# A nanobody against 6-carboxy-5,6,7,8-tetrahydropterin synthase

The starting design is a 113-residue nanobody that lies across a helix, adjacent strands and loops of 6-carboxy-5,6,7,8-tetrahydropterin synthase from Eubacteriales. All structures and binding effects here are computed, and none is measured.

Target sequence: MKCYKIKYRLGITHSVDNNEKHKHNHILEGEIFAKPSDDDFVEFSDMENMVNETLEEYKNKYLNDLEEFNGDANIENVGEVFWKKLFRVFEKNGWALIRLEIGENPLRIYSVSTEEIRM

Starting nanobody: QVQLVESGGGLVQPGRSLRLSCAASGYDGIIFLMAWYRQAPGKQRELVASILSSGLTVYADSVKGRFTISRDNGKNTVYLQMNSLKPEDTAVYYCNVQLYKYWGQGTQVTVSS

Numbering is sequential along each chain and follows no antibody scheme. The binder's CDR2 residues Leu52, Leu56 and Val58 cover the target helix around Trp83, Lys84 and Phe87. In CDR1, Phe32 and Leu33 meet target Thr114, while framework Tyr37 and CDR3 Tyr100 hydrogen-bond to target Glu91.

Each step changes the binder and is compared with the reference, the best design so far.

## CDR2 and neighbouring position 33

Step 1. Does p.Leu52Tyr help or harm predicted binding?

Result: It harms it greatly. Leu52 rests against target Trp83 and Thr114, whereas the variant cannot be placed reliably. Tyrosine may be too bulky for this space.

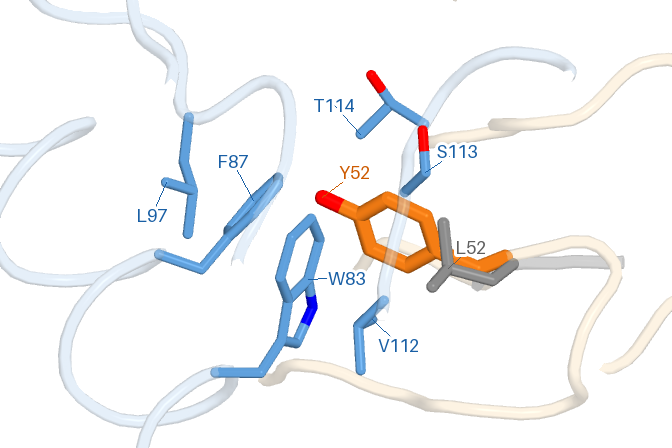
Tyr52 (new, orange) overlaid on Leu52 (old, gray) in the reference pose, with target Trp83, Phe87 and Thr114 in blue. Throughout, dashed lines are the polar contacts of just the one model drawn; only those that persist from model to model count as bonds in the text.

Step 2. Is modelled binding enhanced by p.Leu52Val/p.Leu56Val/p.Leu99Ser?

Result: No, sharply diminished, with no dependable pose. The valines shorten two side chains facing target Trp83, and serine replaces a hydrophobic contact with target Ala96. Any of these could be responsible.

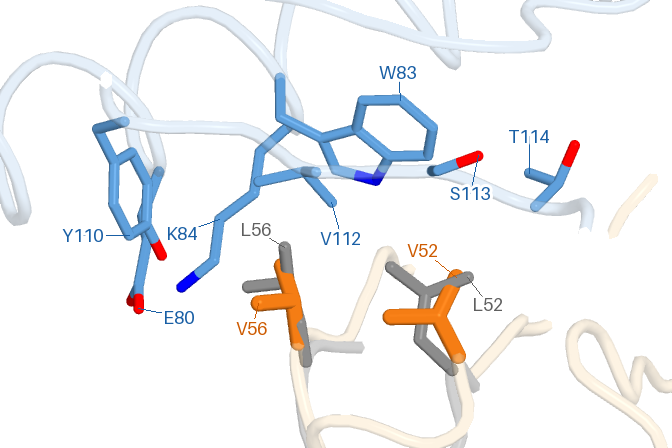
The p.Leu52Val and p.Leu56Val changes near target Glu80, Trp83, Lys84 and Thr114.

Step 3. What is the predicted effect of p.Leu52Phe on binding?

Result: Strongly negative. The binding mode is again uncertain. Phenylalanine lacks tyrosine's hydroxyl, so the ring itself probably fits poorly beside target Trp83.

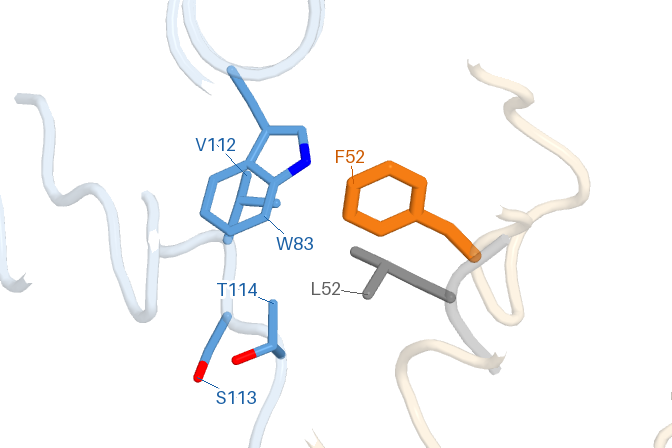
The p.Leu52Phe change beside target Trp83 and Thr114.

Step 4. Is p.Leu33Phe expected to enhance or reduce affinity?

Result: Expected to enhance it. Leu33 contacts only target Thr114, while Phe33 also reaches target Phe87, from which binder Ser50 recedes. Aromatic packing plausibly explains the gain, and this variant becomes the reference.

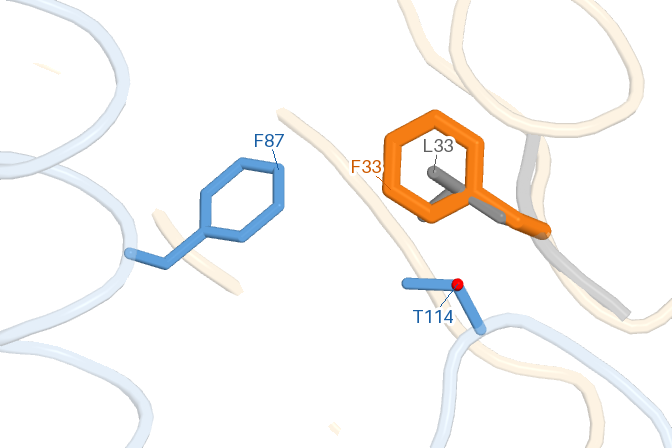
The p.Leu33Phe change with target Phe87 and Thr114.

Step 5. Does p.Leu56Gly help or harm computed binding?

Result: It harms it severely, and no trustworthy pose emerges. Leu56 covers target Glu80, Trp83 and Lys84. Glycine offers no side chain to do so and may also loosen CDR2.

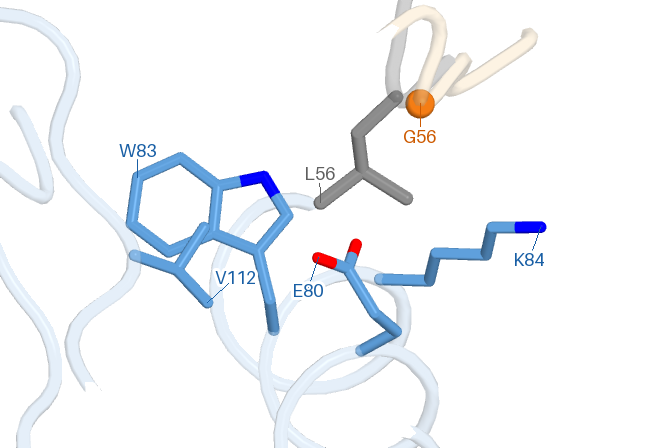
The p.Leu56Gly change by target Glu80, Trp83 and Lys84.

Step 6. Does p.Phe33Met/p.Ser50Thr/p.Leu56Asn enhance predicted binding?

Result: No, it is greatly diminished, and the placement is unreliable. Methionine replaces the ring against target Phe87, threonine adds bulk nearby, and asparagine brings a polar group toward target Trp83. Their effects cannot be separated.

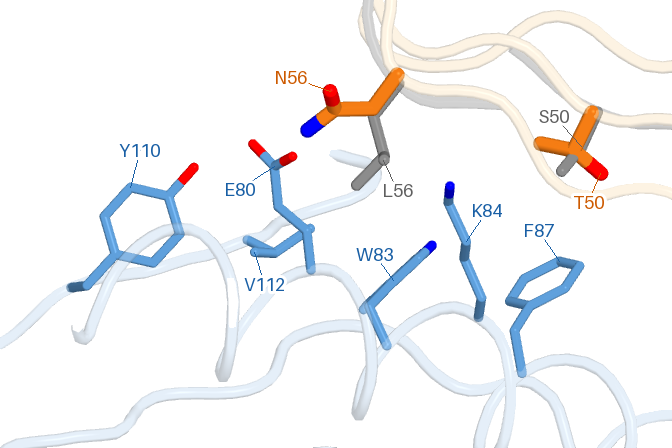
The p.Ser50Thr and p.Leu56Asn changes overlaid on the reference pose near target Trp83, Lys84 and Phe87.

## The three loops around target Trp83, Phe87 and Thr114

Step 7. How does p.Phe33Leu/p.Val58Thr/p.Leu99Ala affect modelled binding?

Result: Very negatively. Leu33 still meets target Phe87 and Thr114, but Thr58 loses valine's contact with target Arg88. Leu99 now spans target Phe87, Ala96 and Thr114, whereas alanine only grazes target Lys35 and Ala96. Thinner hydrophobic packing is a likely cause.

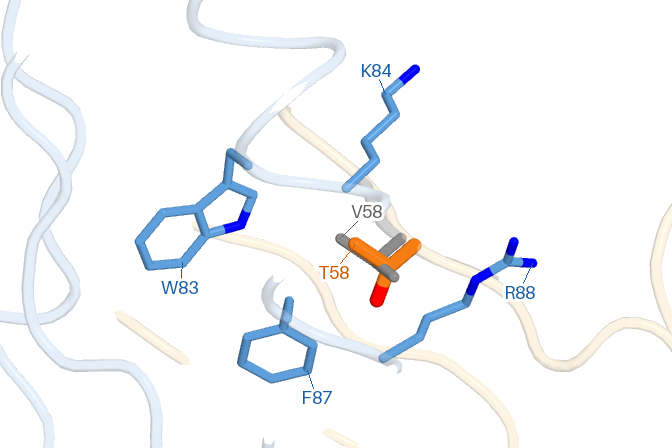
The p.Val58Thr change against target Lys84, Phe87 and Arg88.

Step 8. Should p.Leu52Tyr/p.Thr57Gly/p.Tyr59Phe raise or lower affinity?

Result: Expected to lower it substantially, with no credible pose. Binder Thr57 and Tyr59 merely brush target Lys84 and Arg88, respectively. Altering them does not rescue Tyr52, which is already unfavorable alone.

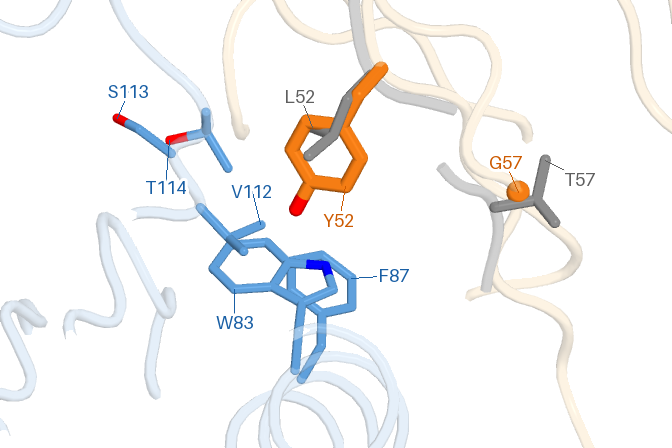
The p.Leu52Tyr and p.Thr57Gly changes overlaid on the reference pose near target Trp83, Phe87 and Thr114.

Step 9. Does p.Leu56Phe help or harm predicted binding?

Result: It harms it badly, leaving the pose unresolved. With glycine also unfavorable, the surface around target Trp83 seems to need leucine's intermediate size or its shape.

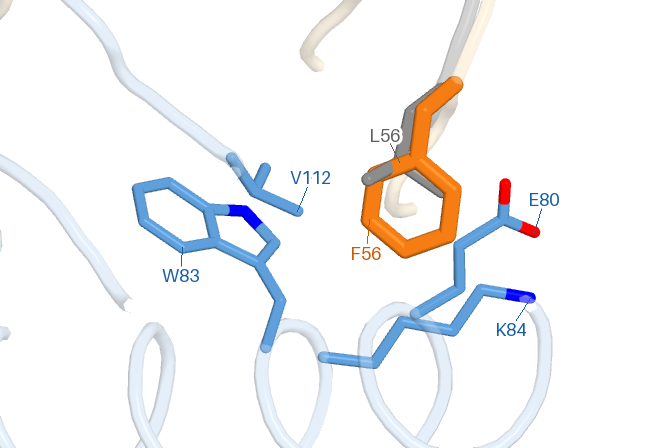
The p.Leu56Phe change by target Glu80, Trp83 and Lys84.

Step 10. Is computed binding enhanced by p.Phe33Gln?

Result: No, diminished. Glutamine keeps the contact with target Thr114 but loses Phe87. Binder Ser50 returns to Phe87 and Leu99 gains target Ile98, yet these apparently cannot replace the ring.

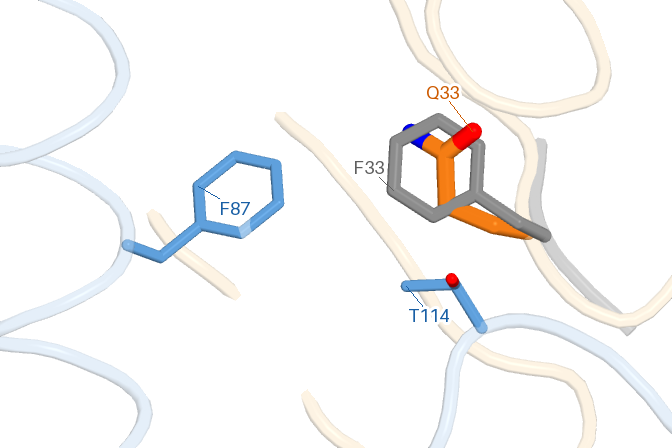
The p.Phe33Gln change with target Phe87 and Thr114.

Step 11. What is the predicted effect of p.Phe33Ser/p.Gln98Gly/p.Leu99Ile?

Result: Strongly negative. Ser33 loses target Phe87, while Ile99 keeps leucine's partners and adds target Ile98. Binder position 98 makes no lasting contact in either form. The missing ring is a suspect, though glycine could also unsettle CDR3.

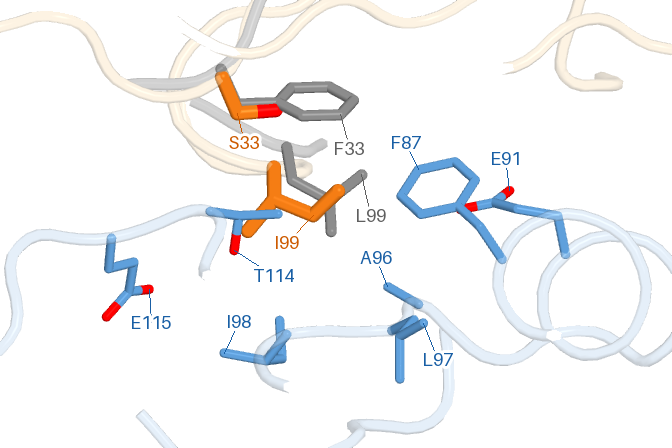
The p.Phe33Ser and p.Leu99Ile changes near target Phe87, Ala96, Ile98 and Thr114.

## The margins of CDR1 and CDR2

Step 12. Is p.Asp28Thr/p.Ile30Thr/p.Ser54Thr expected to enhance or reduce affinity?

Result: Expected to enhance it. None of these positions touches the target consistently, before or after, so contacts do not explain the gain. All three threonines join Phe33 in the new reference.

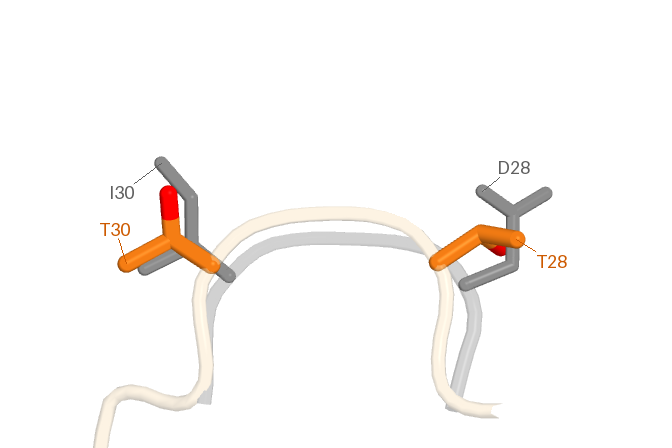
The p.Asp28Thr and p.Ile30Thr changes, with no target residue near enough to draw.

## The target helix and its neighbours

Step 13. Does p.Phe33Met/p.Leu52Ile/p.Gln98Thr help or harm modelled binding?

Result: It harms it considerably. Met33 loses target Phe87, and Ile52 only skims target Trp83, Ser113 and Thr114, where leucine sits snugly. Thr98 drops a faint contact with Thr114, and binder Leu47 leaves target Glu91. The loosening cannot be assigned to one change.

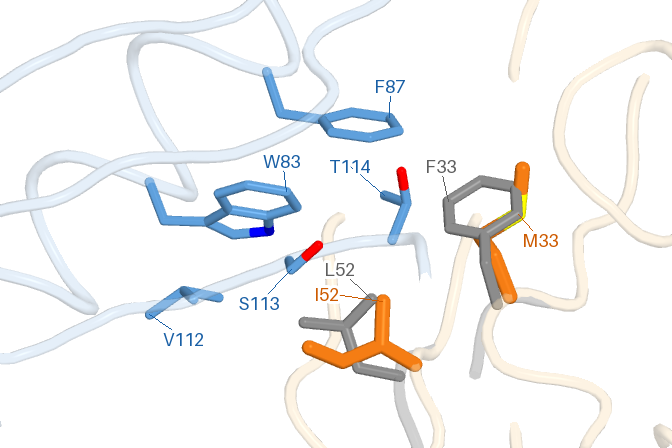
The p.Phe33Met and p.Leu52Ile changes near target Trp83, Phe87 and Thr114.

Step 14. Is predicted binding enhanced by p.Ser50Arg?

Result: No, greatly diminished, without a reliable pose. The small Ser50 lies against target Phe87, where a long, charged side chain probably has no room.

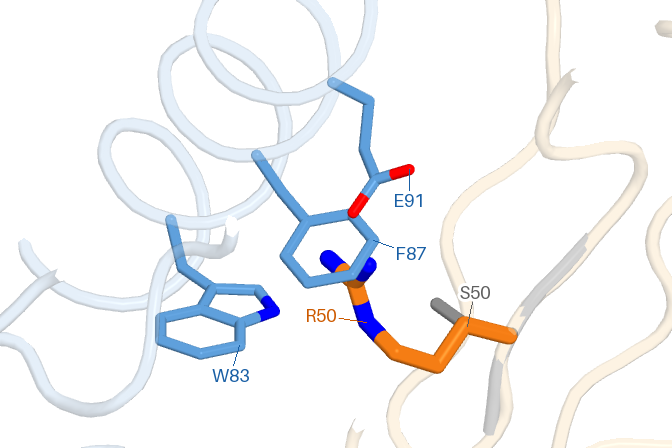
The p.Ser50Arg change overlaid on the reference pose near target Trp83, Phe87 and Glu91.

Step 15. What is the computed effect of p.Leu56Glu/p.Val58Thr/p.Tyr100Ala on binding?

Result: Strongly negative, and the placement is uncertain. Glu56 would bring like charge toward target Glu80, and Thr58 adds polarity beside target Phe87. Ala100 cannot make tyrosine's hydrogen bonds to target Ser37 and Glu91. Each could contribute.

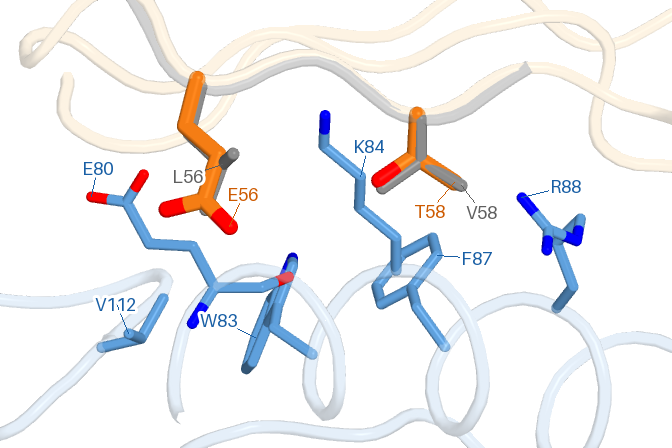
The p.Leu56Glu and p.Val58Thr changes overlaid on the reference pose near target Glu80, Trp83, Lys84 and Phe87.

Step 16. On the present reference, should p.Phe33Leu/p.Val58Thr/p.Leu99Ala raise or lower affinity?

Result: Expected to lower it greatly, as in step 7. Leu33 and Thr58 retain their predecessors' partners, but Ala99 gives up target Phe87, Ala96, Ile98 and Thr114. Binder Tyr37 also stops packing against target Glu91. This suggests that Leu99 matters, without isolating it.

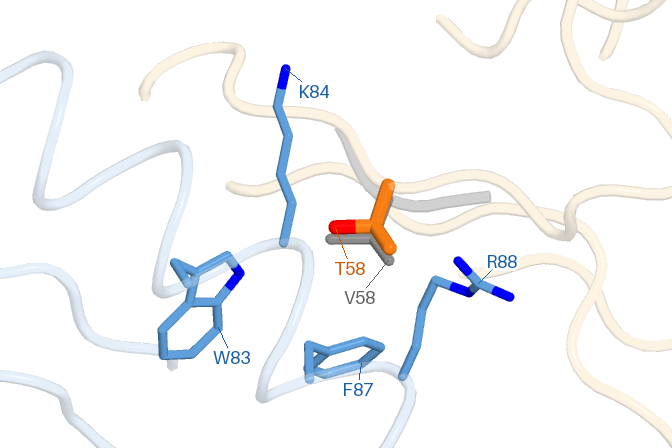
The p.Val58Thr change beside target Lys84, Phe87 and Arg88.

Step 17. Does p.Tyr100Trp help or harm predicted binding?

Result: Neither, really. Tryptophan keeps the hydrogen bond to target Glu91 and loses the one to target Ser37, while adding contacts with target Trp95 and Ala96. The trade appears even, and the reference keeps Tyr100.

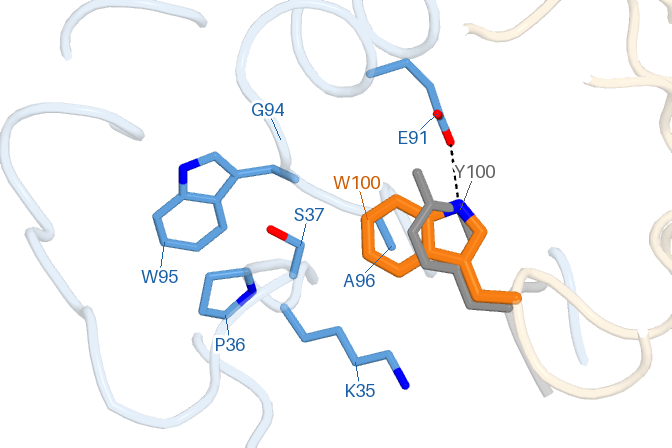
The p.Tyr100Trp change among target Ser37, Glu91, Trp95 and Ala96.

## What the target asks of a binder

The best design comes from step 12 and carries p.Asp28Thr/p.Ile30Thr/p.Leu33Phe/p.Ser54Thr. It is predicted to bind far better than the starting design, with a confidently modelled interface.

Final nanobody: QVQLVESGGGLVQPGRSLRLSCAASGYTGTIFFMAWYRQAPGKQRELVASILSTGLTVYADSVKGRFTISRDNGKNTVYLQMNSLKPEDTAVYYCNVQLYKYWGQGTQVTVSS

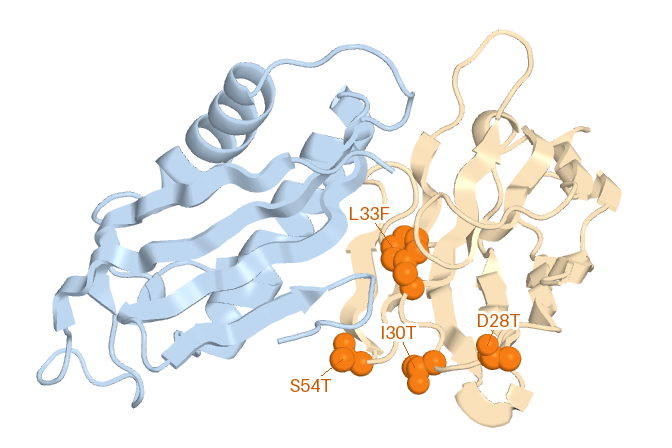
The final complex, with the target pale blue, the binder pale orange and side chains that differ from the start as orange spheres.

The predictions favor closely fitted hydrophobic cover over target Trp83, Phe87 and Thr114. Binder position 33 does best with phenylalanine, which bridges Phe87 and Thr114. Positions 52 and 56 favor leucine against Trp83, and position 50 favors small serine over arginine. Val58 and Leu99 extend the cover, though neither is changed alone.

At the polar edge, binder Tyr37 and Tyr100 hydrogen-bond to target Glu91, and tryptophan serves about equally at 100. Threonines at 28, 30 and 54 are favored as a set, for reasons that remain unclear.

The predictions argue against aromatic rings at 52 or 56, glycine at 56, arginine at 50 and glutamine at 33. They also disfavor combined changes that shrink the hydrophobic side chains over this patch or make them polar.